Q: The target is a bacterial HIT family protein with this sequence: MKTFGNFDPRSIVAEDDLFTLIWDKYPVSPGHLLIVVKRPVARFQELTDNERSRLMHWMAWSTDHLYSTLQPKPDGINFGLNDGEAAGQTVGQLHFHMIPRYRGDAPDPRGGVRFVLPERARYW

The starting design is a 69-residue minibinder: SRRKILKGRVEFGKRFLPAIKSPISFFALRGYIESILDQVDPKDKELKAAAEELMAAFEKAEAEFEAAQ

Structure prediction before any mutation:
């Protein structure tokens, strides 16, 4: 399984015994961050109950952190996980995306995560 | 297209930069710009120049922000 290896210390946002939070190396927006599990596991179903609970904590923490420390302040956040190759998982070590959004960063932001299947995303 | 996407990212970076009011936002934008520079086709002189101009403006703004602190 491909993992993240050693992180550049400057990219580390926060960490604990179960997760490391890093700025994404290829951010789609300013402040795009990853919540990376320390254990070498790939799939959401492999997380322990403790890890799932902690992931929820880090999602909440990251939300507050991005809104309180970024200036300009994000206007929204997309949350996401690519669970499996069919969903686009490329680095096998499980990592959850927090993607800040800013008004005007896309011509039409409607649909959001539906655009993982771009030909089927629109219903309007 | 990839070119249209990267061009849009350069334009967004140009709007984002003057609004920055925190050191963390400078760090966040730096990674964003570096990623654009890494992906731009070196044969596309116009887009490459626009991305480099954005990085230069970023470095100037960051230095001015630090001096004002």
């Amino acid at each position: 399984m491909k993992t993240f290896g050693n992180f550049d210390p400057r990219s580390i946002v926060a960490e604990d015994d179960l997760f490391t939070l890093i700025w994404d190396k290829y951010p789609v927006s300013p402040g795009h961050l990853l919540i990376v599990v320390k254990r070498p596991v790939a799939r959401f179903q492999e997380l322990t109950d403790n890890e799932r609970s902690r992931l929820m904590h880090w999602m909440a923490w990251s939300t507050d952190h991005l809104y309180s420390t970024l200036q300009p302040k994000p206007d929204g956040i997309n949350f996401g996980l690519n669970d499996g190759e069919a969903a686009g998982q490329t680095v096998g070590q499980l990592h959850f995306h927090m993607i800040p959004r800013y008004r005007g960063d896309a011509p039409d932001p409607r649909g959001g995560v539906r655009f993982v299947l771009p030909e089927r995303a629109r219903y309007w | 297209s990839r070119r249209k996407i990267l061009k849009g990212r350069v334009e967004f970076g140009k709007r984002f930069l003057p609004a920055i009011k925190s050191p963390i936002s400078f760090f966040a934008l730096r990674g964003y710009i570096e990623s654009i520079l890494d992906q731009v086709d070196p044969k596309d002189k116009e887009l490459k120049a626009a991305a480099e101009e954005l990085m230069a403006a970023f470095e100037k703004a960051e230095a001015e922000f630090e001096a004002a602190q």

Where do the two meet?

A: Mostly along the target's loops. From the binder's first helix, Phe12 and Phe16 lie against target Pro30 and Tyr102. The binder's connecting loop runs past target Thr69 and Gln71, and its second helix covers target Arg10, Trp23 and the loop from Tyr26 to Pro30. These structures and all effects on binding are computed predictions, presumably reasonable but not measured.

Q: Does mutating the binder's isoleucine 24 to threonine and leucine 29 to isoleucine improve recognition of the target?

A: No, predicted recognition worsens. Thr24 keeps the contacts with target Trp23 and Thr69 and adds Leu70, while Ile29 rests on target Pro30, which leucine only grazes. These contacts don't explain the loss. The starting design remains the incumbent, the best so far, on which the next variant is built.

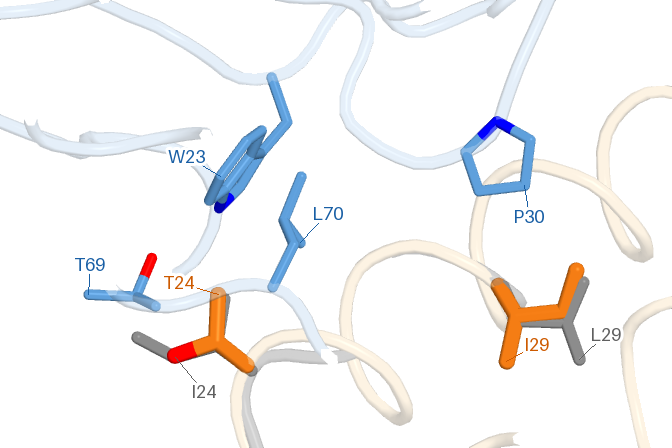
Isoleucine 24 to threonine and leucine 29 to isoleucine, with old side chains gray, new ones orange, and target Trp23, Pro30, Thr69 and Leu70 blue. Throughout, dashed lines are the polar contacts of just the one model drawn; the description keeps to bonds found in a majority of the models.

Q: Is binding lower or higher after isoleucine 24 to glutamate and glutamine 39 to methionine?

A: Higher, by prediction, and this variant becomes the incumbent. Glu24 keeps target Thr69 but lets go of Trp23. Met39 lies against target Tyr26, where glutamine has no lasting contact. Binder Asp38 also gains a hydrogen bond to that tyrosine, binder Ser22 gains one to the backbone of target Gln71, and binder Tyr32 reaches target Pro27. Methionine suits an aromatic neighbour, but either mutation could be responsible.

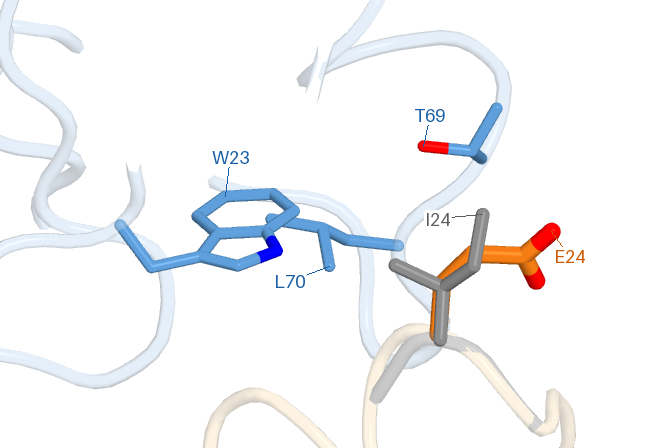
Isoleucine 24 to glutamate, beside target Trp23, Thr69 and Leu70.

Q: Will the target be bound less tightly after arginine 2 to leucine and alanine 19 to arginine?

A: No, it is predicted to be bound more tightly, so both mutations carry forward. Position 2 has no stable contact either way, and Arg19 sits on target Pro72 as alanine does. Binder Arg15 even loses its hydrogen bond to the backbone of target Gly104, so the contacts leave the gain unexplained.

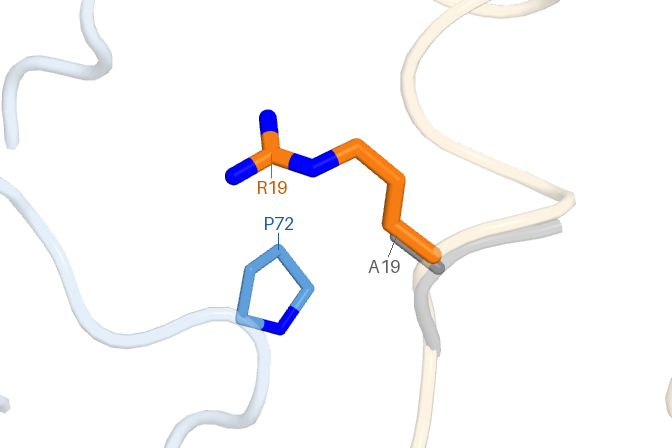
Alanine 19 to arginine, beside target Pro72.

Q: What happens to binding when the binder carries phenylalanine 12 to glutamine?

A: It is expected to deteriorate. Phe12 spans target Pro30, Tyr102 and Asp105, whereas glutamine keeps only Asp105. A polar amide is probably a poor substitute for a flat, nonpolar face against the proline and tyrosine rings.

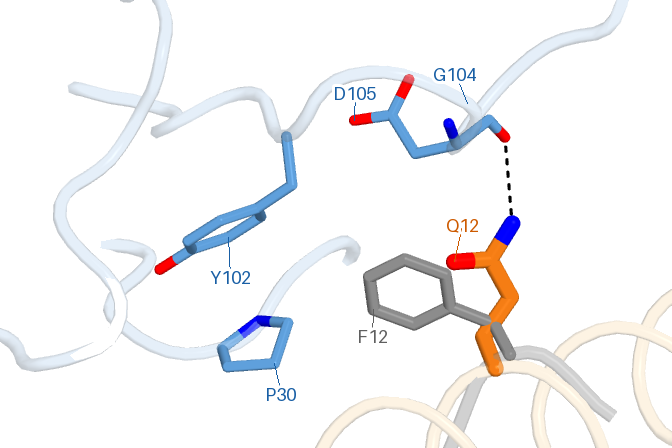
Phenylalanine 12 to glutamine, with target Pro30, Tyr102, Gly104 and Asp105.

Q: Do serine 22 to glutamine and methionine 39 to histidine confer better recognition?

A: No, modelled recognition worsens greatly. In the binder's loop, Ser22 hydrogen-bonds to the backbone of target Thr69 and Gln71. Glutamine still touches Gln71 but loses those bonds, perhaps because it is too long. His39 stays on target Tyr26, yet binder Asp38 loses its hold on that ring. Either site could account for the drop.

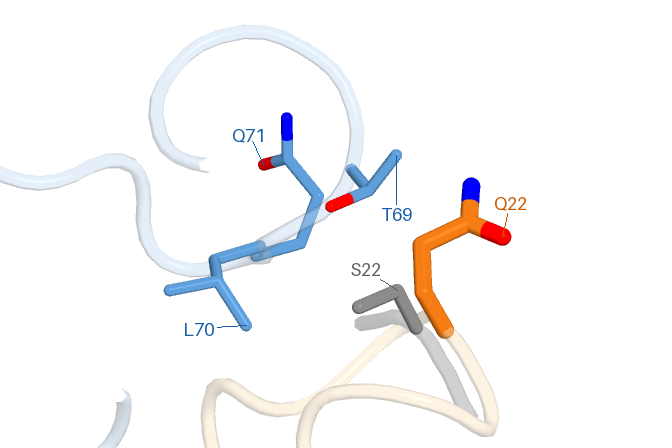
Serine 22 to glutamine, with target Thr69, Leu70 and Gln71.

Q: Is binding lower or higher with arginine 9 to isoleucine and tyrosine 32 to leucine?

A: Much lower, in the prediction. Tyr32, on the second helix, lies along target Pro27, Val28, Ser29 and Pro30, and leucine no longer reaches Ser29. Ile9 gives up arginine's faint contact with target Pro27 and Val28. A broad ring may cover this loop better, though the paired mutations obscure the cause.

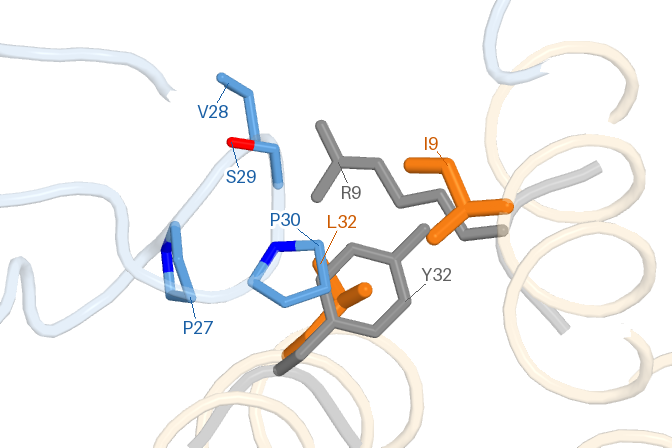
Tyrosine 32 to leucine and arginine 9 to isoleucine, along target Pro27 through Pro30.

Q: Will the target be held less tightly after phenylalanine 16 to leucine and alanine 28 to serine?

A: Yes, a looser hold is predicted. Leu16 keeps target Pro30 and Pro72 but loses phenylalanine's contact with Tyr102. Ser28 touches target Pro30 as alanine does, bringing a hydroxyl to a nonpolar surface. Either the lost ring or the added polarity could be costly.

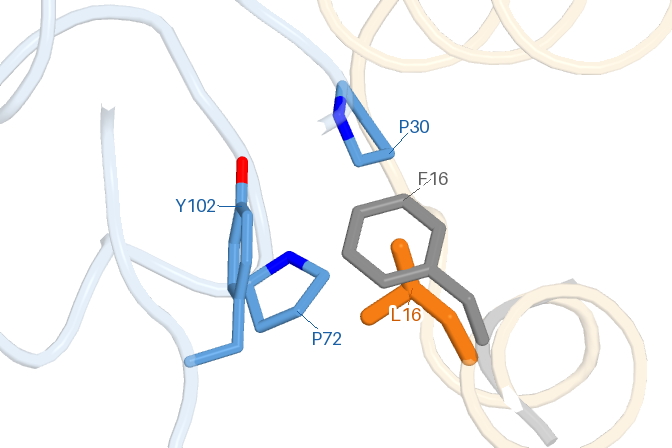
Phenylalanine 16 to leucine, among target Pro30, Pro72 and Tyr102.

Q: What happens with arginine 9 to glutamate and isoleucine 20 to alanine?

A: Predicted binding deteriorates sharply. Glu9 loses the light contact with target Pro27 and Val28, while loop position 20 only brushes target Gln71 and Pro72 before and after. Such small changes don't explain the drop. The charge reversal may matter, or isoleucine may support the binder's own loop.

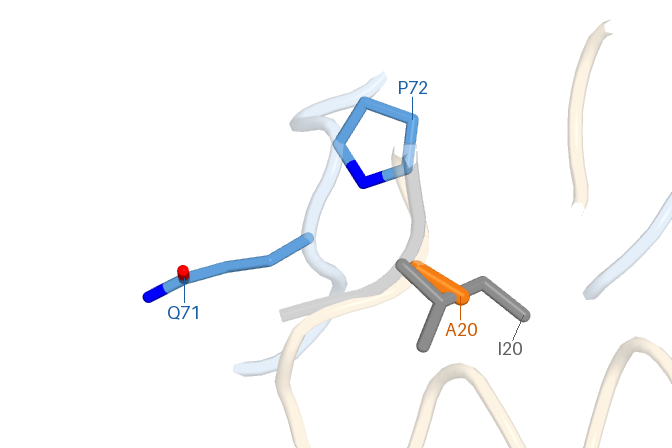
Isoleucine 20 to alanine, near target Gln71 and Pro72.

Q: Does leucine 29 to isoleucine alone improve recognition?

A: No, computed recognition worsens, although a glancing contact with target Pro30 again becomes a fuller one. Isoleucine branches close to the backbone and may fit the second helix less comfortably. More contact need not mean a better design.

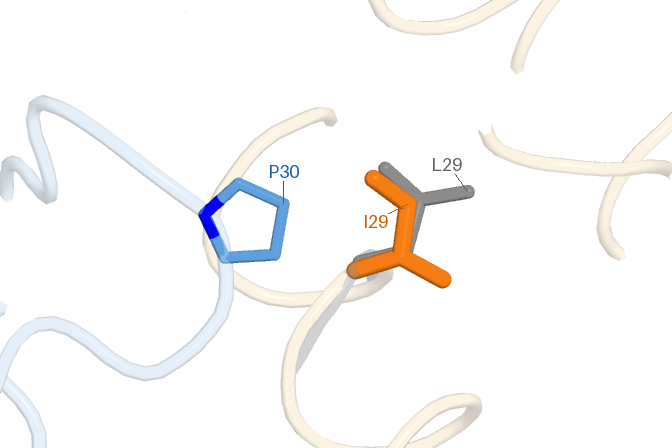
Leucine 29 to isoleucine, beside target Pro30.

Q: Is binding lower or higher after phenylalanine 16 to methionine and lysine 21 to glutamate?

A: It is predicted to be far lower. Met16 still meets target Pro30, Pro72 and Tyr102, but with a flexible chain in place of a ring. Glu21 keeps the backbone-to-backbone hydrogen bond with target Gln71 while losing lysine's packing against it. Both changes may contribute.

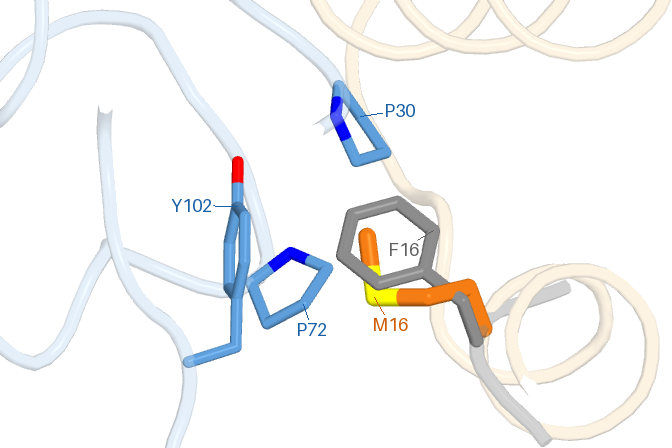
Phenylalanine 16 to methionine, with target Pro30, Pro72 and Tyr102.

Q: Will the target be bound less tightly after phenylalanine 12 to valine and phenylalanine 27 to tyrosine?

A: Yes, much less tightly, as modelled. Val12 retains target Pro30 but falls short of Tyr102 and Asp105. Tyr27 keeps target Arg10 and Trp23 and adds Ser11. Elsewhere, binder Ser22 loses its bond to target Gln71, and binder Ala28 leaves target Pro30. Removing the ring at 12 is a plausible cause, given the glutamine variant, but Tyr27 may share the blame.

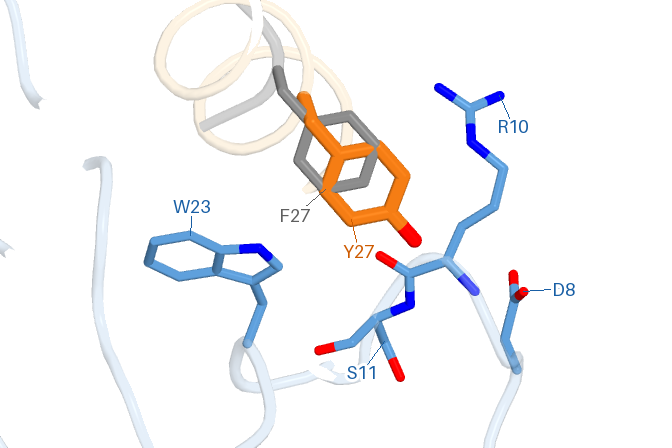
Phenylalanine 27 to tyrosine, with target Asp8, Arg10, Ser11 and Trp23.

Q: What happens when the binder carries arginine 15 to tyrosine and alanine 28 to phenylalanine?

A: Binding is expected to deteriorate severely. Tyr15 loses arginine's slight touch on target Gly104. Where alanine meets only target Pro30, Phe28 also reaches Trp23, Gly31 and Leu70. The ring may be too bulky for that space, though its effect can't be separated from that of Tyr15.

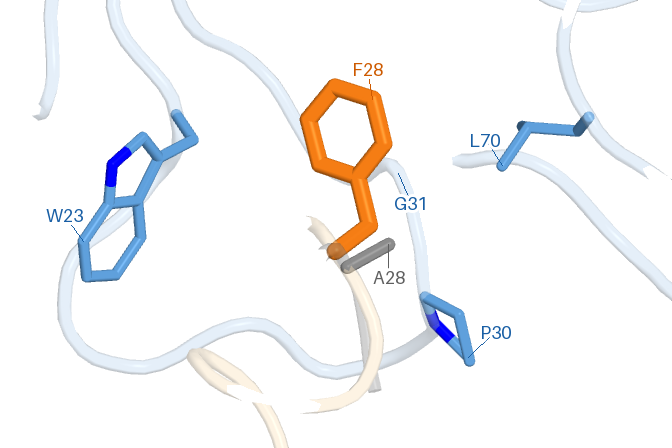
Alanine 28 to phenylalanine, among target Trp23, Pro30, Gly31 and Leu70.

Q: Does arginine 9 to methionine confer improved recognition?

A: No, predicted recognition is essentially unaffected, and the incumbent stays. Arginine skims target Pro27 and Val28, methionine skims only Pro27, and binder Phe27 slips off target Arg10. A positive charge at position 9 therefore seems dispensable in this design.

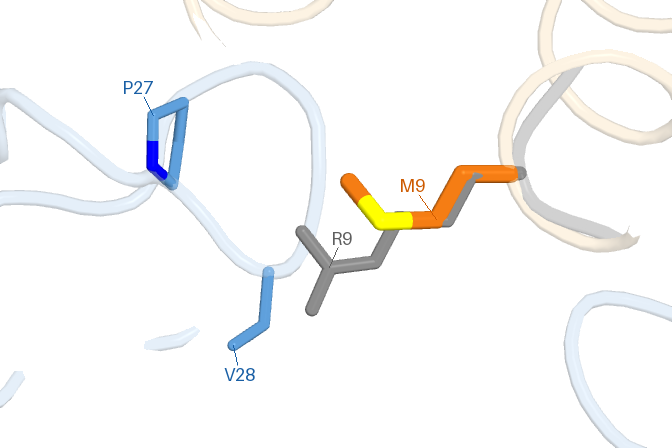
Arginine 9 to methionine, near target Pro27 and Val28.

Q: Is binding lower or higher after serine 25 to arginine and tyrosine 32 to isoleucine?

A: Far lower by prediction, and the variant's placement is too uncertain to describe its contacts. In the incumbent, Ser25 hydrogen-bonds to the backbone of target Gln71, and Tyr32 covers target Pro27 through Pro30. A long arginine and a compact isoleucine may be ill suited to those roles.

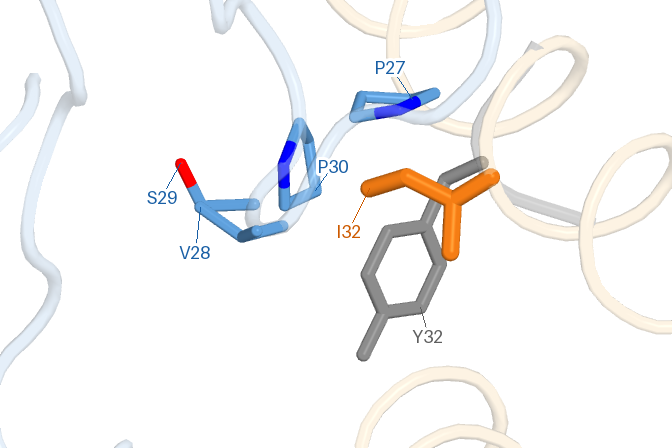
Tyrosine 32 to isoleucine, with the variant laid onto the incumbent's pose beside target Pro27 through Pro30.

Q: Will the target be held less tightly after phenylalanine 12 to arginine and lysine 21 to asparagine?

A: Yes, the predicted hold is much weaker. Arg12 gains a hydrogen bond to the backbone of target Asp105 but abandons Pro30 and Tyr102. Asn21 touches target Gln71 without the backbone bond, and binder Ser22 loses its bond there too. Binder Ala28 and Tyr32 also shed some packing. The new polar contact apparently can't offset these losses.

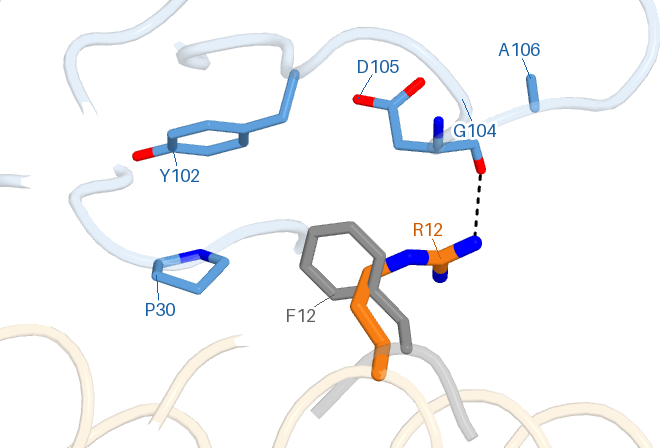
Phenylalanine 12 to arginine, with target Pro30, Tyr102, Gly104 and Asp105.

Q: What happens with phenylalanine 16 to methionine by itself?

A: Modelled binding deteriorates. Methionine keeps target Pro72 and Tyr102 but here loses Pro30, so the ring probably fills this space better. Binder Arg15 regains its bond to target Gly104 without rescuing the variant. The drop is smaller than when lysine 21 to glutamate comes along, suggesting that mutation has its own cost.

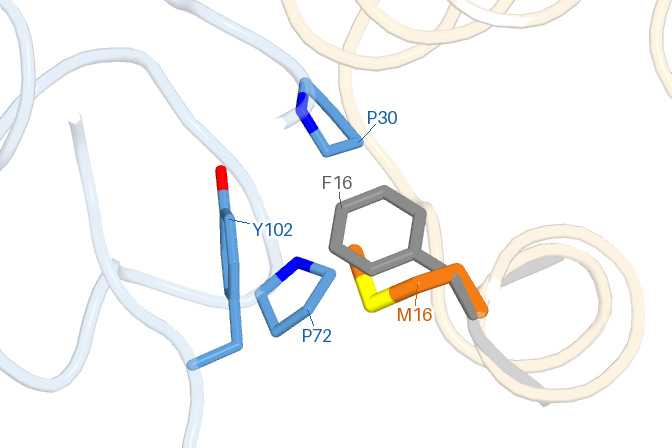
Phenylalanine 16 to methionine, among target Pro30, Pro72 and Tyr102.

Q: Do arginine 9 to leucine and arginine 15 to leucine improve recognition?

A: No, it is predicted to worsen greatly. Leu9 grazes only target Val28, and Leu15 loses the faint contact with target Gly104. Binder Tyr32 and Asp38 also stop packing against target Pro27 and Tyr26, respectively. The arginines' own contacts are too slight to explain this, so lost charge or exposed nonpolar surface may be involved.

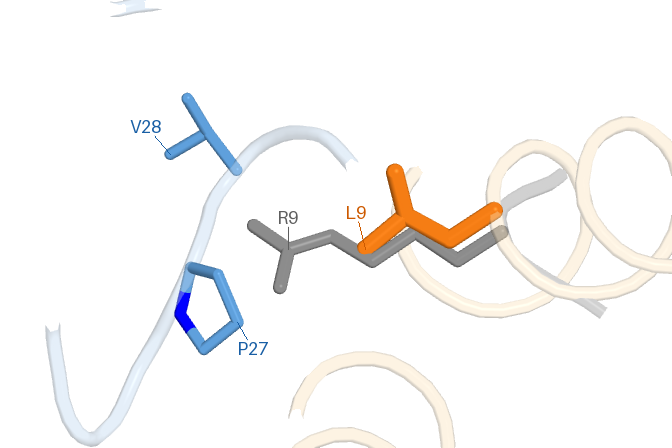
Arginine 9 to leucine, near target Pro27 and Val28.

Q: Is binding lower or higher after alanine 28 to valine?

A: Higher, as computed, making this the new incumbent. Binder Val28 keeps target Pro30 and adds Trp23, Gly31 and Leu70. Binder Glu24 now also rests on target Trp23 and Leu70, and binder Arg9 hydrogen-bonds to the backbone of target Pro27. Phenylalanine at 28 reaches the same residues as valine, so the advantage is probably one of fit, with valine filling a largely nonpolar hollow without crowding it.

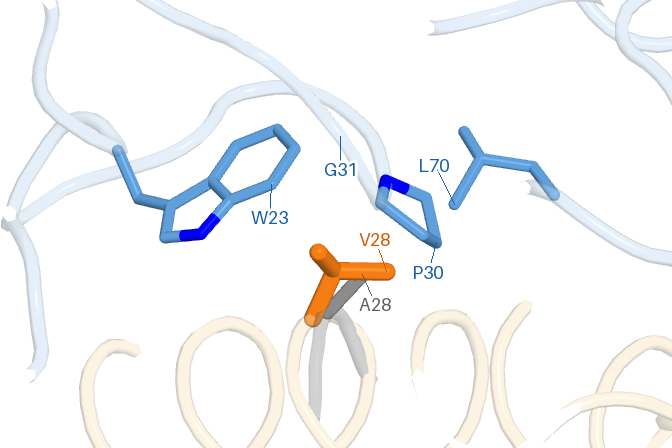
Alanine 28 to valine, among target Trp23, Pro30, Gly31 and Leu70.

Q: Will the target be bound less tightly after arginine 19 to serine and glutamate 24 to methionine?

A: No, about equally tightly in the prediction, so neither mutation is kept. Ser19 still meets target Pro72, and Met24 still meets target Trp23, Thr69 and Leu70, while binder Phe27 loses target Arg10. Both positions seem tolerant, unless opposing effects cancel.

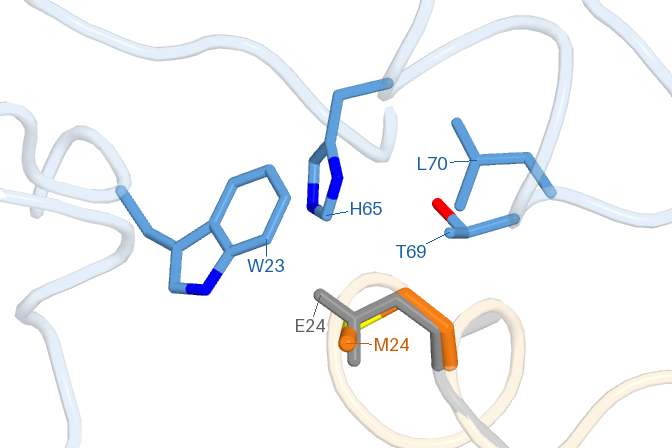
Glutamate 24 to methionine, with target Trp23, His65, Thr69 and Leu70.

Q: Which design is best overall?

A: The incumbent carrying arginine 2 to leucine, alanine 19 to arginine, isoleucine 24 to glutamate, alanine 28 to valine and glutamine 39 to methionine. It is predicted to bind far better than the start, and its interface is modelled with confidence. Its sequence is: SLRKILKGRVEFGKRFLPRIKSPESFFVLRGYIESILDMVDPKDKELKAAAEELMAAFEKAEAEFEAAQ

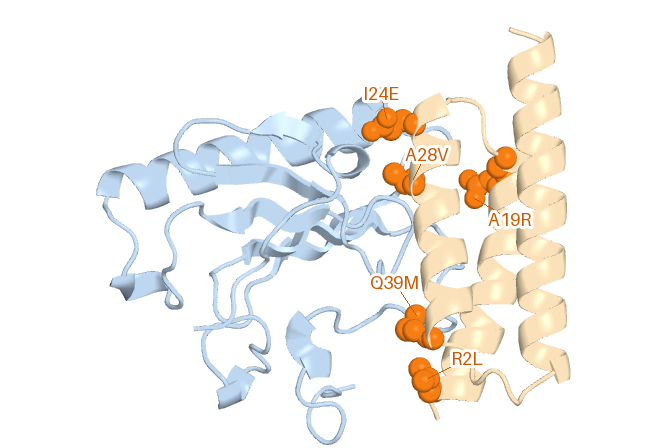
The whole final complex, with the target pale blue, the binder pale orange and side chains that differ from the start as orange spheres.

Q: What does this target want from a binder?

A: The predictions favor aromatic rings around target Pro30. The clearest cases are binder Phe12 and Phe16, which also meet target Tyr102, while the support for binder Tyr32 comes only from paired mutations. They also favor a modest nonpolar side chain, valine, at binder position 28, and leucine over isoleucine at 29.

Along the backbone of target Thr69 and Gln71, the favored designs keep small hydrogen-bonding serines at binder positions 22 and 25, next to Lys21. They place binder Phe27 on target Trp23, and binder Asp38 and Met39 on target Tyr26, though none of these is tested alone. Binder positions 19 and 24 appear to allow more variety.

The predictions argue against replacing the central rings with polar or aliphatic side chains. More tentatively, they discourage enlarging those serines, putting a large ring at 28, or removing the arginines at 9 and 15 together.